Substitutions in a nanobody designed against a chagasin domain protein

The target is the proteinase inhibitor I42 chagasin domain-containing protein from Pseudonocardiaceae.

Target sequence: MALVHLSAADADGPTELHRGDTVELRLPESPTTGYRWRWRLPVTLRMLADEHVDAAMTGLDAPGSAGERRLAFDVTAAGLHELRAELARPWEGEAREALTFVLHAL

Starting nanobody, numbered sequentially rather than by an antibody scheme: QVQLQESGGGLVQAGGSLRLSCTTSGFTVDDIALSWFRQAPGEEREFVGRINRNSDRIRYADSVKGRFTISRDNAKNTFYLQMNSLKTEDTAVYYCAALEGDDVKRYWGQGTQVTVSS

Folding the sequences together gives this model.
Amino acid sequence: MALVHLSAADADGPTELHRGDTVELRLPESPTTGYRWRWRLPVTLRMLADEHVDAAMTGLDAPGSAGERRLAFDVTAAGLHELRAELARPWEGEAREALTFVLHAL
Amino acid sequence: QVQLQESGGGLVQAGGSLRLSCTTSGFTVDDIALSWFRQAPGEEREFVGRINRNSDRIRYADSVKGRFTISRDNAKNTFYLQMNSLKTEDTAVYYCAALEGDDVKRYWGQGTQVTVSS
């Protein structure tokens, strides 16, 4: 079982991994703007953590830089799994950005 | 101002080849992850392939794997989609889309038409 790290660079195309792997996805997020990530995970992706990590906690040195949203989950089944990530304000209907992560678990 | 422009589309016979270009401006080109998508009339936009900013990971949809190749030329700020062994089902408008660095804002080109005749 492995820990697989994903970022925005891993969107769109499939990432190959194994059943029983743990995934950690990190995406930029600035809560003061009101924009927050919302997720759509199939039941086969069992959530372990979903938290915002402030920029100072990440070790990044850029003043005013955004923190990040950290999502961690287990891949509990073989096959294709699709995770949808949408950046939106909770009071607005339309997402500002959307990314799709395709996981192919062997 | 950031811009992406596709070019190189056209009419080609099945079995033939085309090379599409996606010229970028306003980006730090070696920090771009670039995806190709396509859309046929009345269908949803379909992922074709992606090259990450380090060029260490290039991924393709199963429908095009082995026939299409993505590459980049940083000196020309240009990404390429080489399409070989074209089939009529490859007919679509092809779009490039870019993410820079760890940015999640995606920028899109205007599209270039590819038509594959039998």
């Amino acid at each position: 079982m492995a820990l697989v790290h994903l970022s925005a660079a891993d969107a769109d195309g499939p990432t190959e991994l194994h059943r029983g792997d743990t995934v950690e996805l990190r995406l930029p997020e600035s809560p003061t703007t009101g924009y927050r990530w919302r997720w759509r995970l199939p039941v086969t992706l069992r959530m372990l953590a979903d938290e915002h990590v402030d920029a100072a906690m990440t070790g990044l040195d850029a003043p005013g830089s955004a923190g990040e949203r950290r999502l961690a989950f287990d891949v509990t089944a073989a096959g294709l799994h699709e995770l949808r990530a949408e950046l939106a304000r909770p009071w607005e209907g339309e997402a500002r950005e959307a990314l799709t992560f395709v996981l192919h678990a062997l | 101002q950031v811009q992406l422009q596709e070019s190189g589309g056209g009419l080609v016979q099945a079995g033939g080849s085309l090379r599409l270009s996606c010229t970028t401006s306003g980006f730090t080109v070696d920090d771009i992850a670039l995806s190709w998508f396509r859309q046929a009339p009345g269908e949803e936009r379909e992922f074709v392939g992606r090259i990450n900013r380090n060029s260490d990971r290039i991924r393709y949809a199963d429908s095009v794997k082995g026939r299409f190749t993505i590459s980049r030329d940083n000196a020309k700020n240009t990404f390429y989609l080489q399409m070989n062994s074209l089939k009529t089902e490859d007919t679509a408008v092809y779009y490039c889309a870019a993410l820079e660095g760890d940015d999640v804002k995606r920028y899109w080109g205007q599209g270039t038409q590819v038509t594959v005749s039998s």

All structures and binding effects are a prediction model's presumably reasonable estimates, and none has been measured.

The first mutant carries R106Y in CDR3. The starting design cannot be placed reliably on the target, so the arginine's partners are unknown. With this substitution, the binder ends up binding worse in the prediction. Its placement is also uncertain, so no contact explains the cost of trading a positive charge for an aromatic ring. The starting sequence remains the working design.

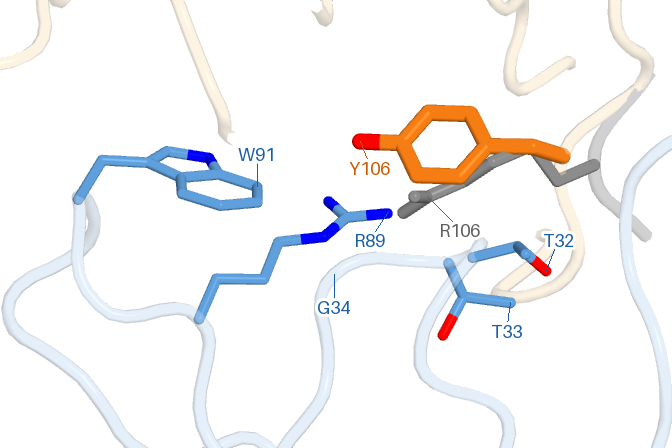
R106Y near target T32, R89 and W91, with the old binder laid onto the new pose, the old side chain gray, the new one orange and target residues blue. These views use one predicted model apiece and draw its polar contacts as dashes; a bond that most other predictions lack is treated as absent in the text.

The next mutant combines R57S in CDR2 with R106Q, replacing arginines of unknown contacts with neutral polar residues. After these substitutions, the binder is predicted to bind more loosely. No dependable binding mode emerges, and the two effects cannot be separated. Neither is kept.

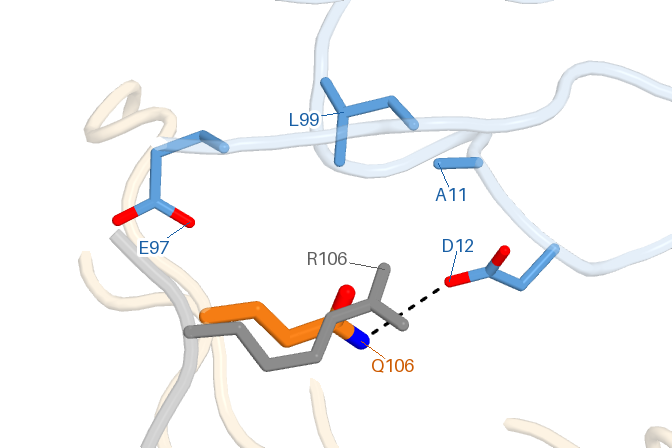
R106Q with target A11, D12, E97 and L99.

S35K puts a long, positive side chain in place of a small CDR1 serine, whose partners are likewise undefined. Carrying it, the binder is expected to attach less firmly. The complex is still too uncertain to suggest why, and serine stays.

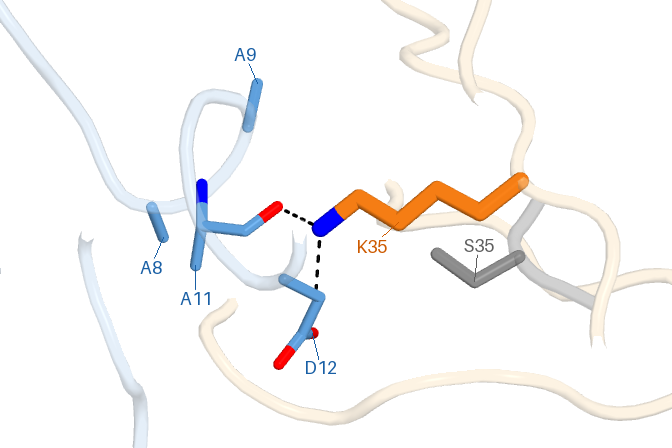
S35K with target A8, A9, A11 and D12.

D56G removes a CDR2 aspartate with no assignable contacts. Here the binder ends up with better predicted binding, and the mutant becomes the working design. The nanobody now adopts a defined position, although G56 itself makes no lasting contact with the target. The benefit is probably indirect: glycine permits backbone angles that other residues disfavor and may let CDR2 turn more easily.

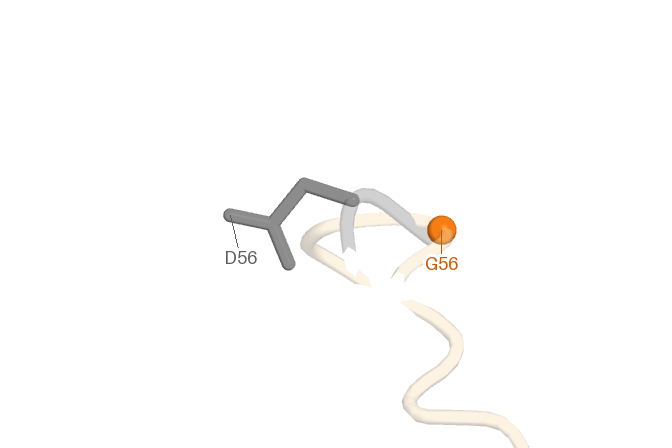
D56G, with no target residue near enough to draw.

K105R changes a CDR3 lysine that only grazes target E97. After the substitution, the binder is predicted to bind as before, and lysine is retained. The arginine lies near the like-charged target R96. Binder D103 gains a backbone hydrogen bond to that residue while binder F47 leaves target P14, changes that may offset each other.

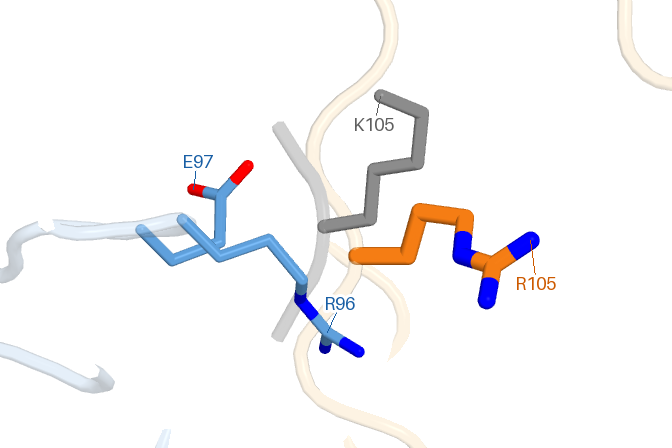
K105R with target R96 and E97.

R50Y replaces a CDR2 arginine that hydrogen bonds to the backbone of target A8, A9 and A11, rests against A9 and forms a salt bridge with target D12. Carrying tyrosine, the binder is expected to attach far less firmly, so R50 stays. The mutant has no reliable placement, plausibly because a neutral, rigid ring can reproduce neither arginine's charge nor its spread of hydrogen bond donors.

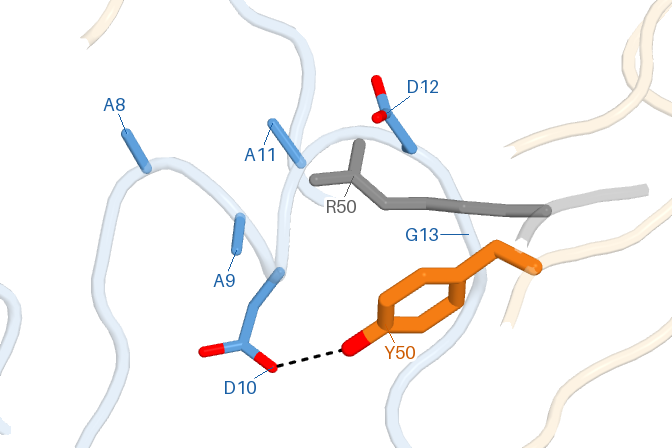
R50Y with the target segment from A8 to G13.

V104D alters a CDR3 valine nestled against target P28, W37 and L99. The binder ends up binding far worse in the prediction, and valine is kept. The defined binding mode disappears. These target side chains form a nonpolar patch, where a carboxylate would presumably shed water without finding a compensating partner.

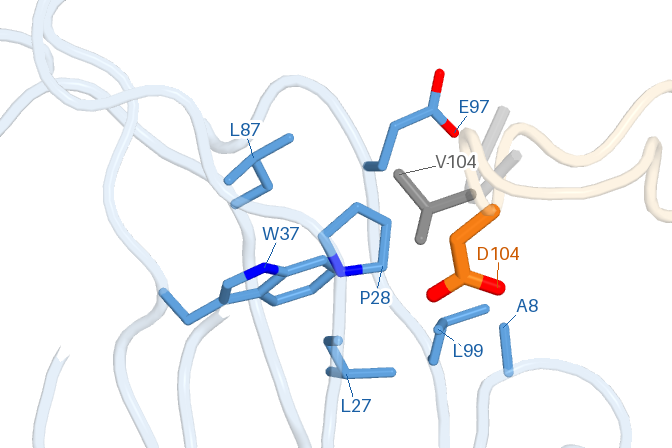
V104D laid onto the earlier design's pose, with target residues including P28, W37 and L99.

D31N in CDR1 and G101L in CDR3 change residues that have no consistent contact with the target. After both substitutions, the binder is predicted to bind much more tightly, and both enter the working design. N31 still makes no stable contact, whereas L101 lies against target A8 and A9. Binder R59 also meets target D10, and binder F47 leaves target P14. Leucine covering the small nonpolar alanines of this helix is a plausible reason for the gain, although neither substitution is tested alone.

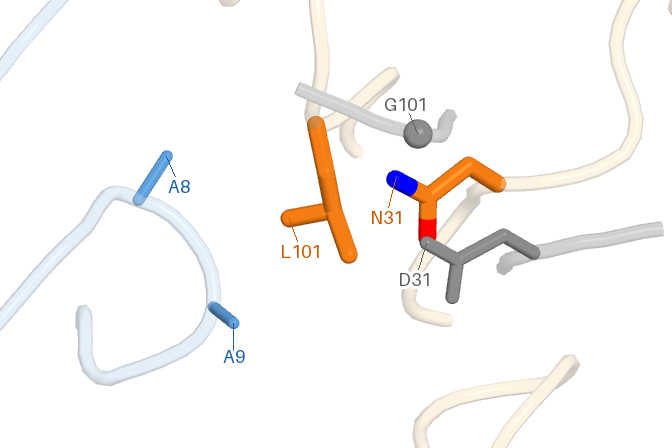
G101L and D31N, with target A8 and A9.

N52Y and L101E replace a CDR2 asparagine that hydrogen bonds to the backbone of target A9 and the leucine covering target A8 and A9. As for this pair, predicted binding ends up worse, and it is dropped. Y52 keeps the hydrogen bond and leans on A9, while E101 reaches A9 but not A8. Binder R50 loses its bond to target A8, binder R57 its salt bridge to target D10, and binder R59 trades packing on D10 for bonds to the backbone of target G13 and P14. Glutamate may suit the alanines poorly, but the tyrosine could also contribute.

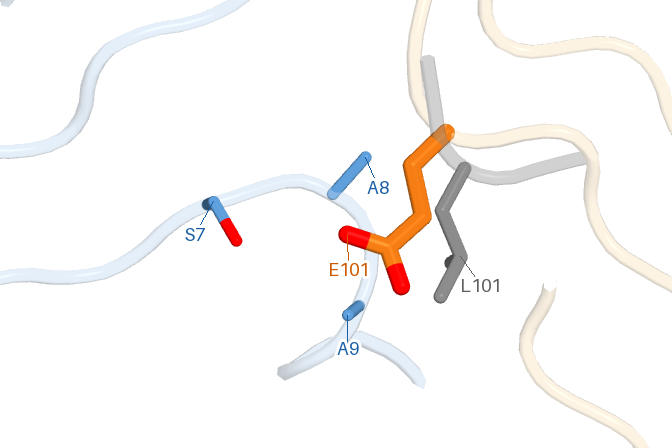
L101E with target S7, A8 and A9.

K105R is now made in the updated working design, where the lysine still only brushes target E97. Carrying it, the binder is expected to attach more firmly, and the substitution is adopted. R105 packs against target R96 despite their like charges, binder D103 forms a salt bridge with R96, and binder F47 returns to target P14. Binder R50 loses a hydrogen bond to the backbone of target A8, as do binder N52 and R59 to that of A9. Arginines can stack when a nearby carboxylate tempers their repulsion, but the earlier neutral result suggests that this benefit depends on the surrounding sequence.

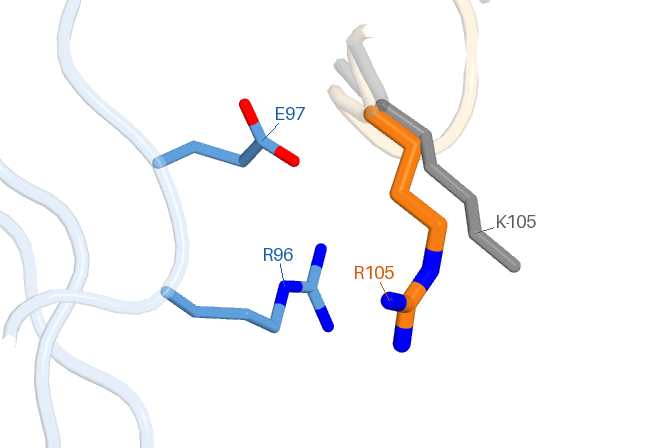
K105R beside target R96 and E97.

S55T and I58T place threonines at CDR2 positions that do not persistently touch the target. After these substitutions, predicted binding is about as before, and neither is kept. Neither threonine engages the target, and binder R59 gains packing and a hydrogen bond at target G13 without evident benefit.

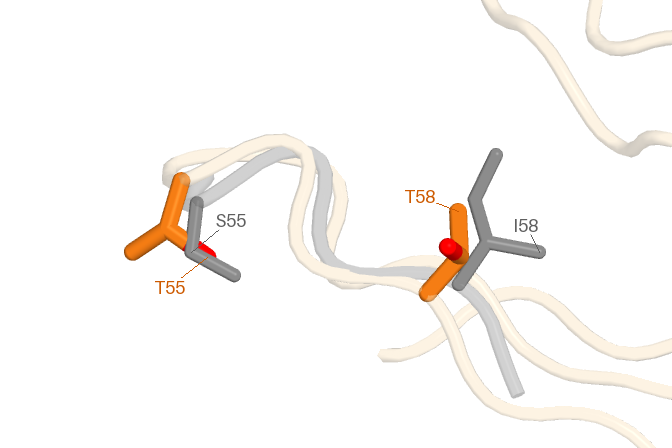
S55T and I58T, with no target residue within drawing range.

V104Y enlarges the valine that now contacts target P28, W37, E97 and L99 and makes a backbone hydrogen bond to target R96. Carrying tyrosine, the binder is expected to attach far less firmly, so valine stays. The nanobody can no longer be placed with confidence. Together with V104D, this suggests a site that needs a side chain both compact and nonpolar.

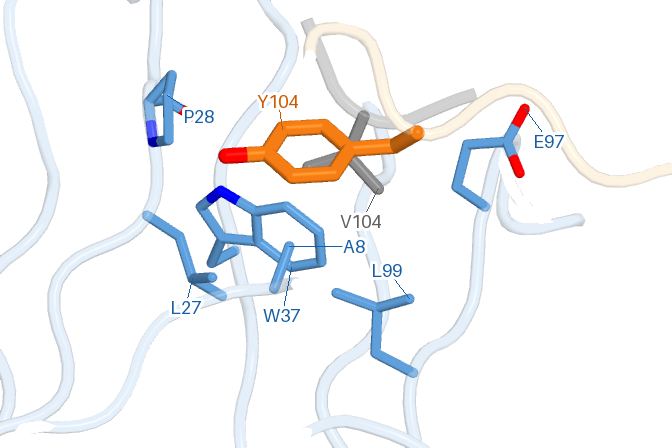
V104Y with target residues including P28, W37, E97 and L99.

I58T is next made alone, at an isoleucine with no regular target partner. The binder ends up binding about as well as before in the prediction, and the working design is unchanged. T58 finds no partner either, while binder R59 settles against target G13 and binder F47 leaves target P14. This position seems to tolerate the change because it contributes little directly.

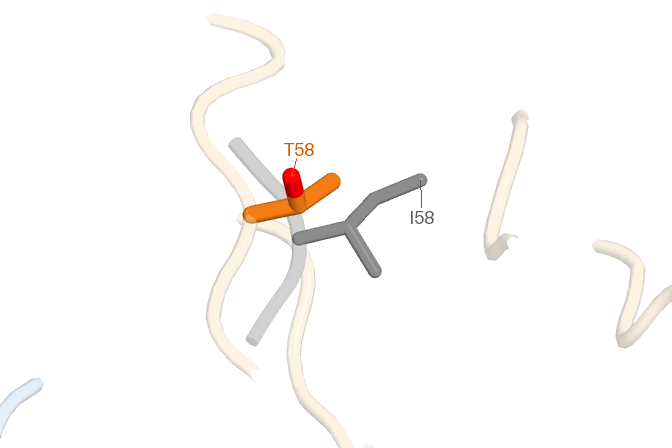
I58T, with no target residue close enough to show.

D102E lengthens an acidic CDR3 residue that skims target P28. After the substitution, the binder is predicted to bind more loosely, and aspartate is retained. E102 touches P28 just as lightly. Binder D103 gains a backbone hydrogen bond to target R96, but binder F47 and R105 lose their packing on target P14 and R96, respectively. The extra methylene may shift how the loop sits.

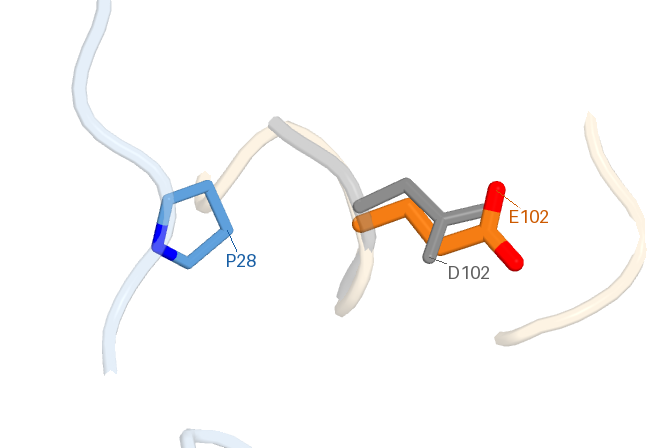
D102E with target P28.

L99F changes the binder's CDR3 leucine that rests on target A8 and on the target's own L99. Carrying phenylalanine, the binder is expected to attach far less firmly, so leucine stays. The ring keeps both partners, and binder R59 and D103 gain hydrogen bonds involving backbone atoms. However, target R96 loses its salt bridge with binder D103 and its packing with binder R105, and binder F47 leaves target P14. The larger ring may wedge neighboring parts of the interface apart.

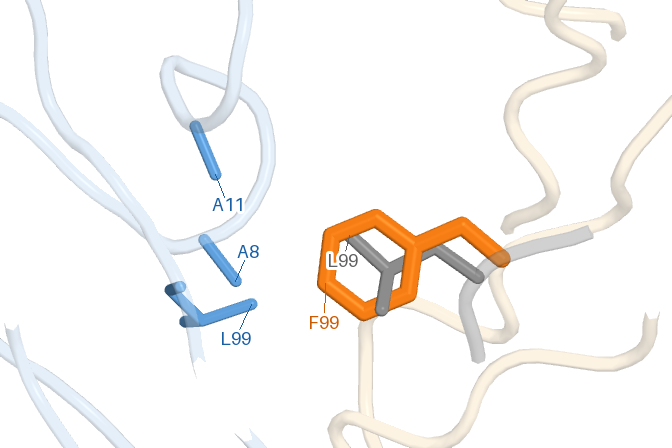
Binder L99F with target A8, A11 and L99.

N52L and S55T replace an asparagine now in marginal contact with target A9 and a serine with no stable partner. As for this pair, predicted binding ends up about the same, and it is not adopted. L52 packs against target A9 and binder R59 against target G13, while T55 stays unengaged. The added packing apparently brings little here.

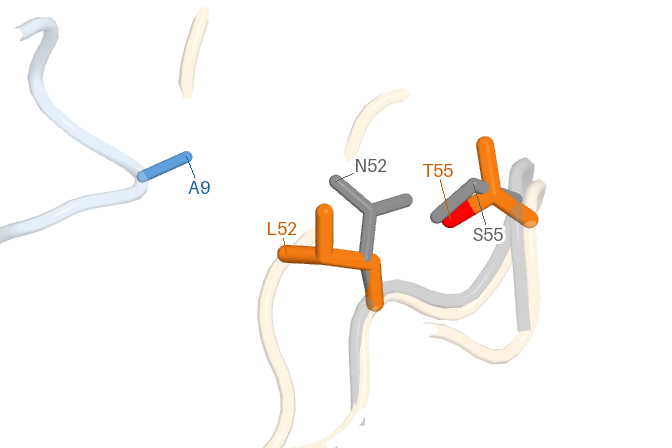
N52L and S55T, with target A9.

N52L is then paired with R57D, changing the same lightly touching asparagine and a CDR2 arginine that now lacks a consistent target contact. After these substitutions, the binder is predicted to bind more tightly, and both join the working design. L52 again lies on target A9, D57 has no stable partner, and binder R59 gains a hydrogen bond to target T15. Binder R50 loses its links to target A11 and D12, and binder R106 its bond to the backbone of target A98. Comparison with the preceding mutant points to the charge reversal, alone or together with leucine, but the contacts do not clearly explain the gain.

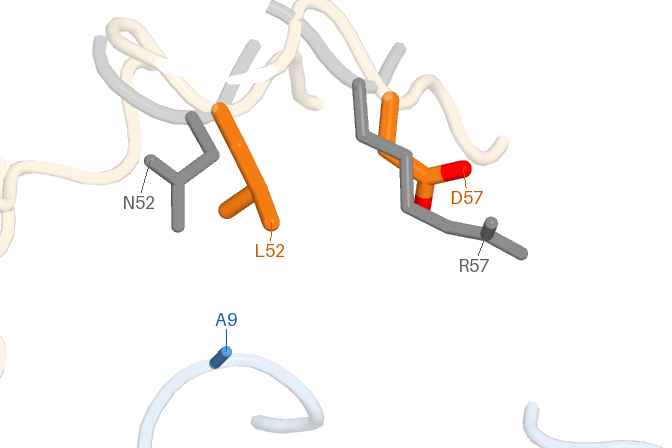
N52L and R57D, with target A9.

R106N replaces an arginine that forms a salt bridge with target D12 and a backbone hydrogen bond to target E97. Carrying asparagine, the binder is expected to attach less firmly, and arginine is kept. The backbone bond survives, but the salt bridge is lost, as is the contact of binder F47 with target P14. A need for positive charge here would also fit the earlier mutants containing R106Y and R106Q.

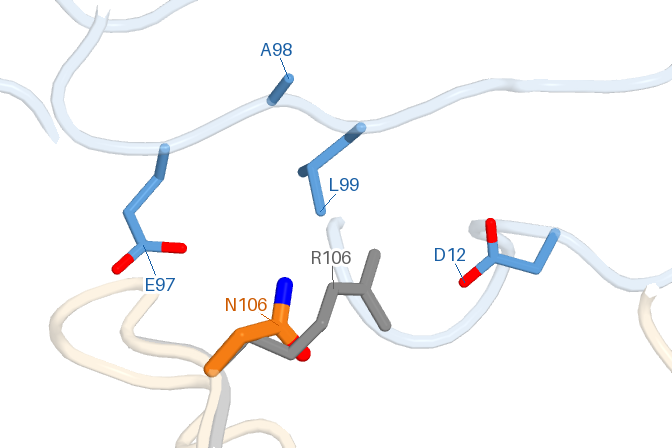
R106N with target D12, E97, A98 and L99.

The best design overall carries D31N, N52L, D56G, R57D, G101L and K105R. It has a confidently modelled interface and is predicted to bind far better than the starting nanobody.

Final sequence: QVQLQESGGGLVQAGGSLRLSCTTSGFTVDNIALSWFRQAPGEEREFVGRILRNSGDIRYADSVKGRFTISRDNAKNTFYLQMNSLKTEDTAVYYCAALELDDVRRYWGQGTQVTVSS

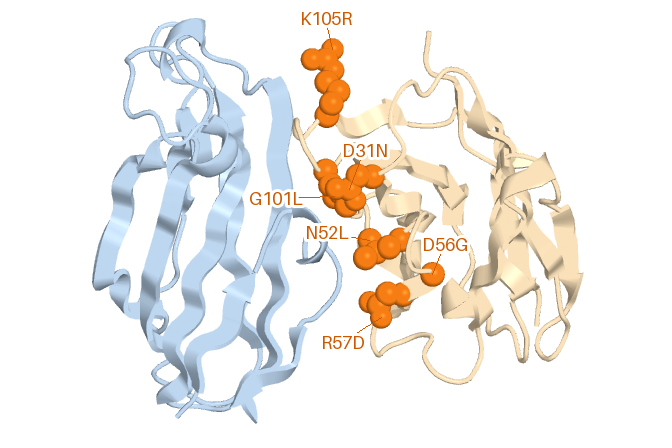
The whole final complex, with the target pale blue, the binder pale orange and the side chains that differ from the start as orange spheres.

Against this target, the predictions favor closely fitted aliphatic side chains: binder V104 on target P28, W37 and L99, binder L99 on target L99, and binder L101 and L52 over the alanines of the target's short helix. Framework F37 and F47 add aromatic packing along the target loop from D12 to P14. Arginines carry the polar contacts, with binder R50 at the backbone of target A9, R59 at target D10 and T15, R106 at target D12 and, in a suitable background, R105 beside target R96. Glycine at binder position 56, and probably aspartate at 57, appear to help indirectly. The predictions disfavor charge or bulk at binder position 104, aromatic replacements at 50 and 99, a longer acid at 102, neutral residues at 106 and possibly an acid at 101.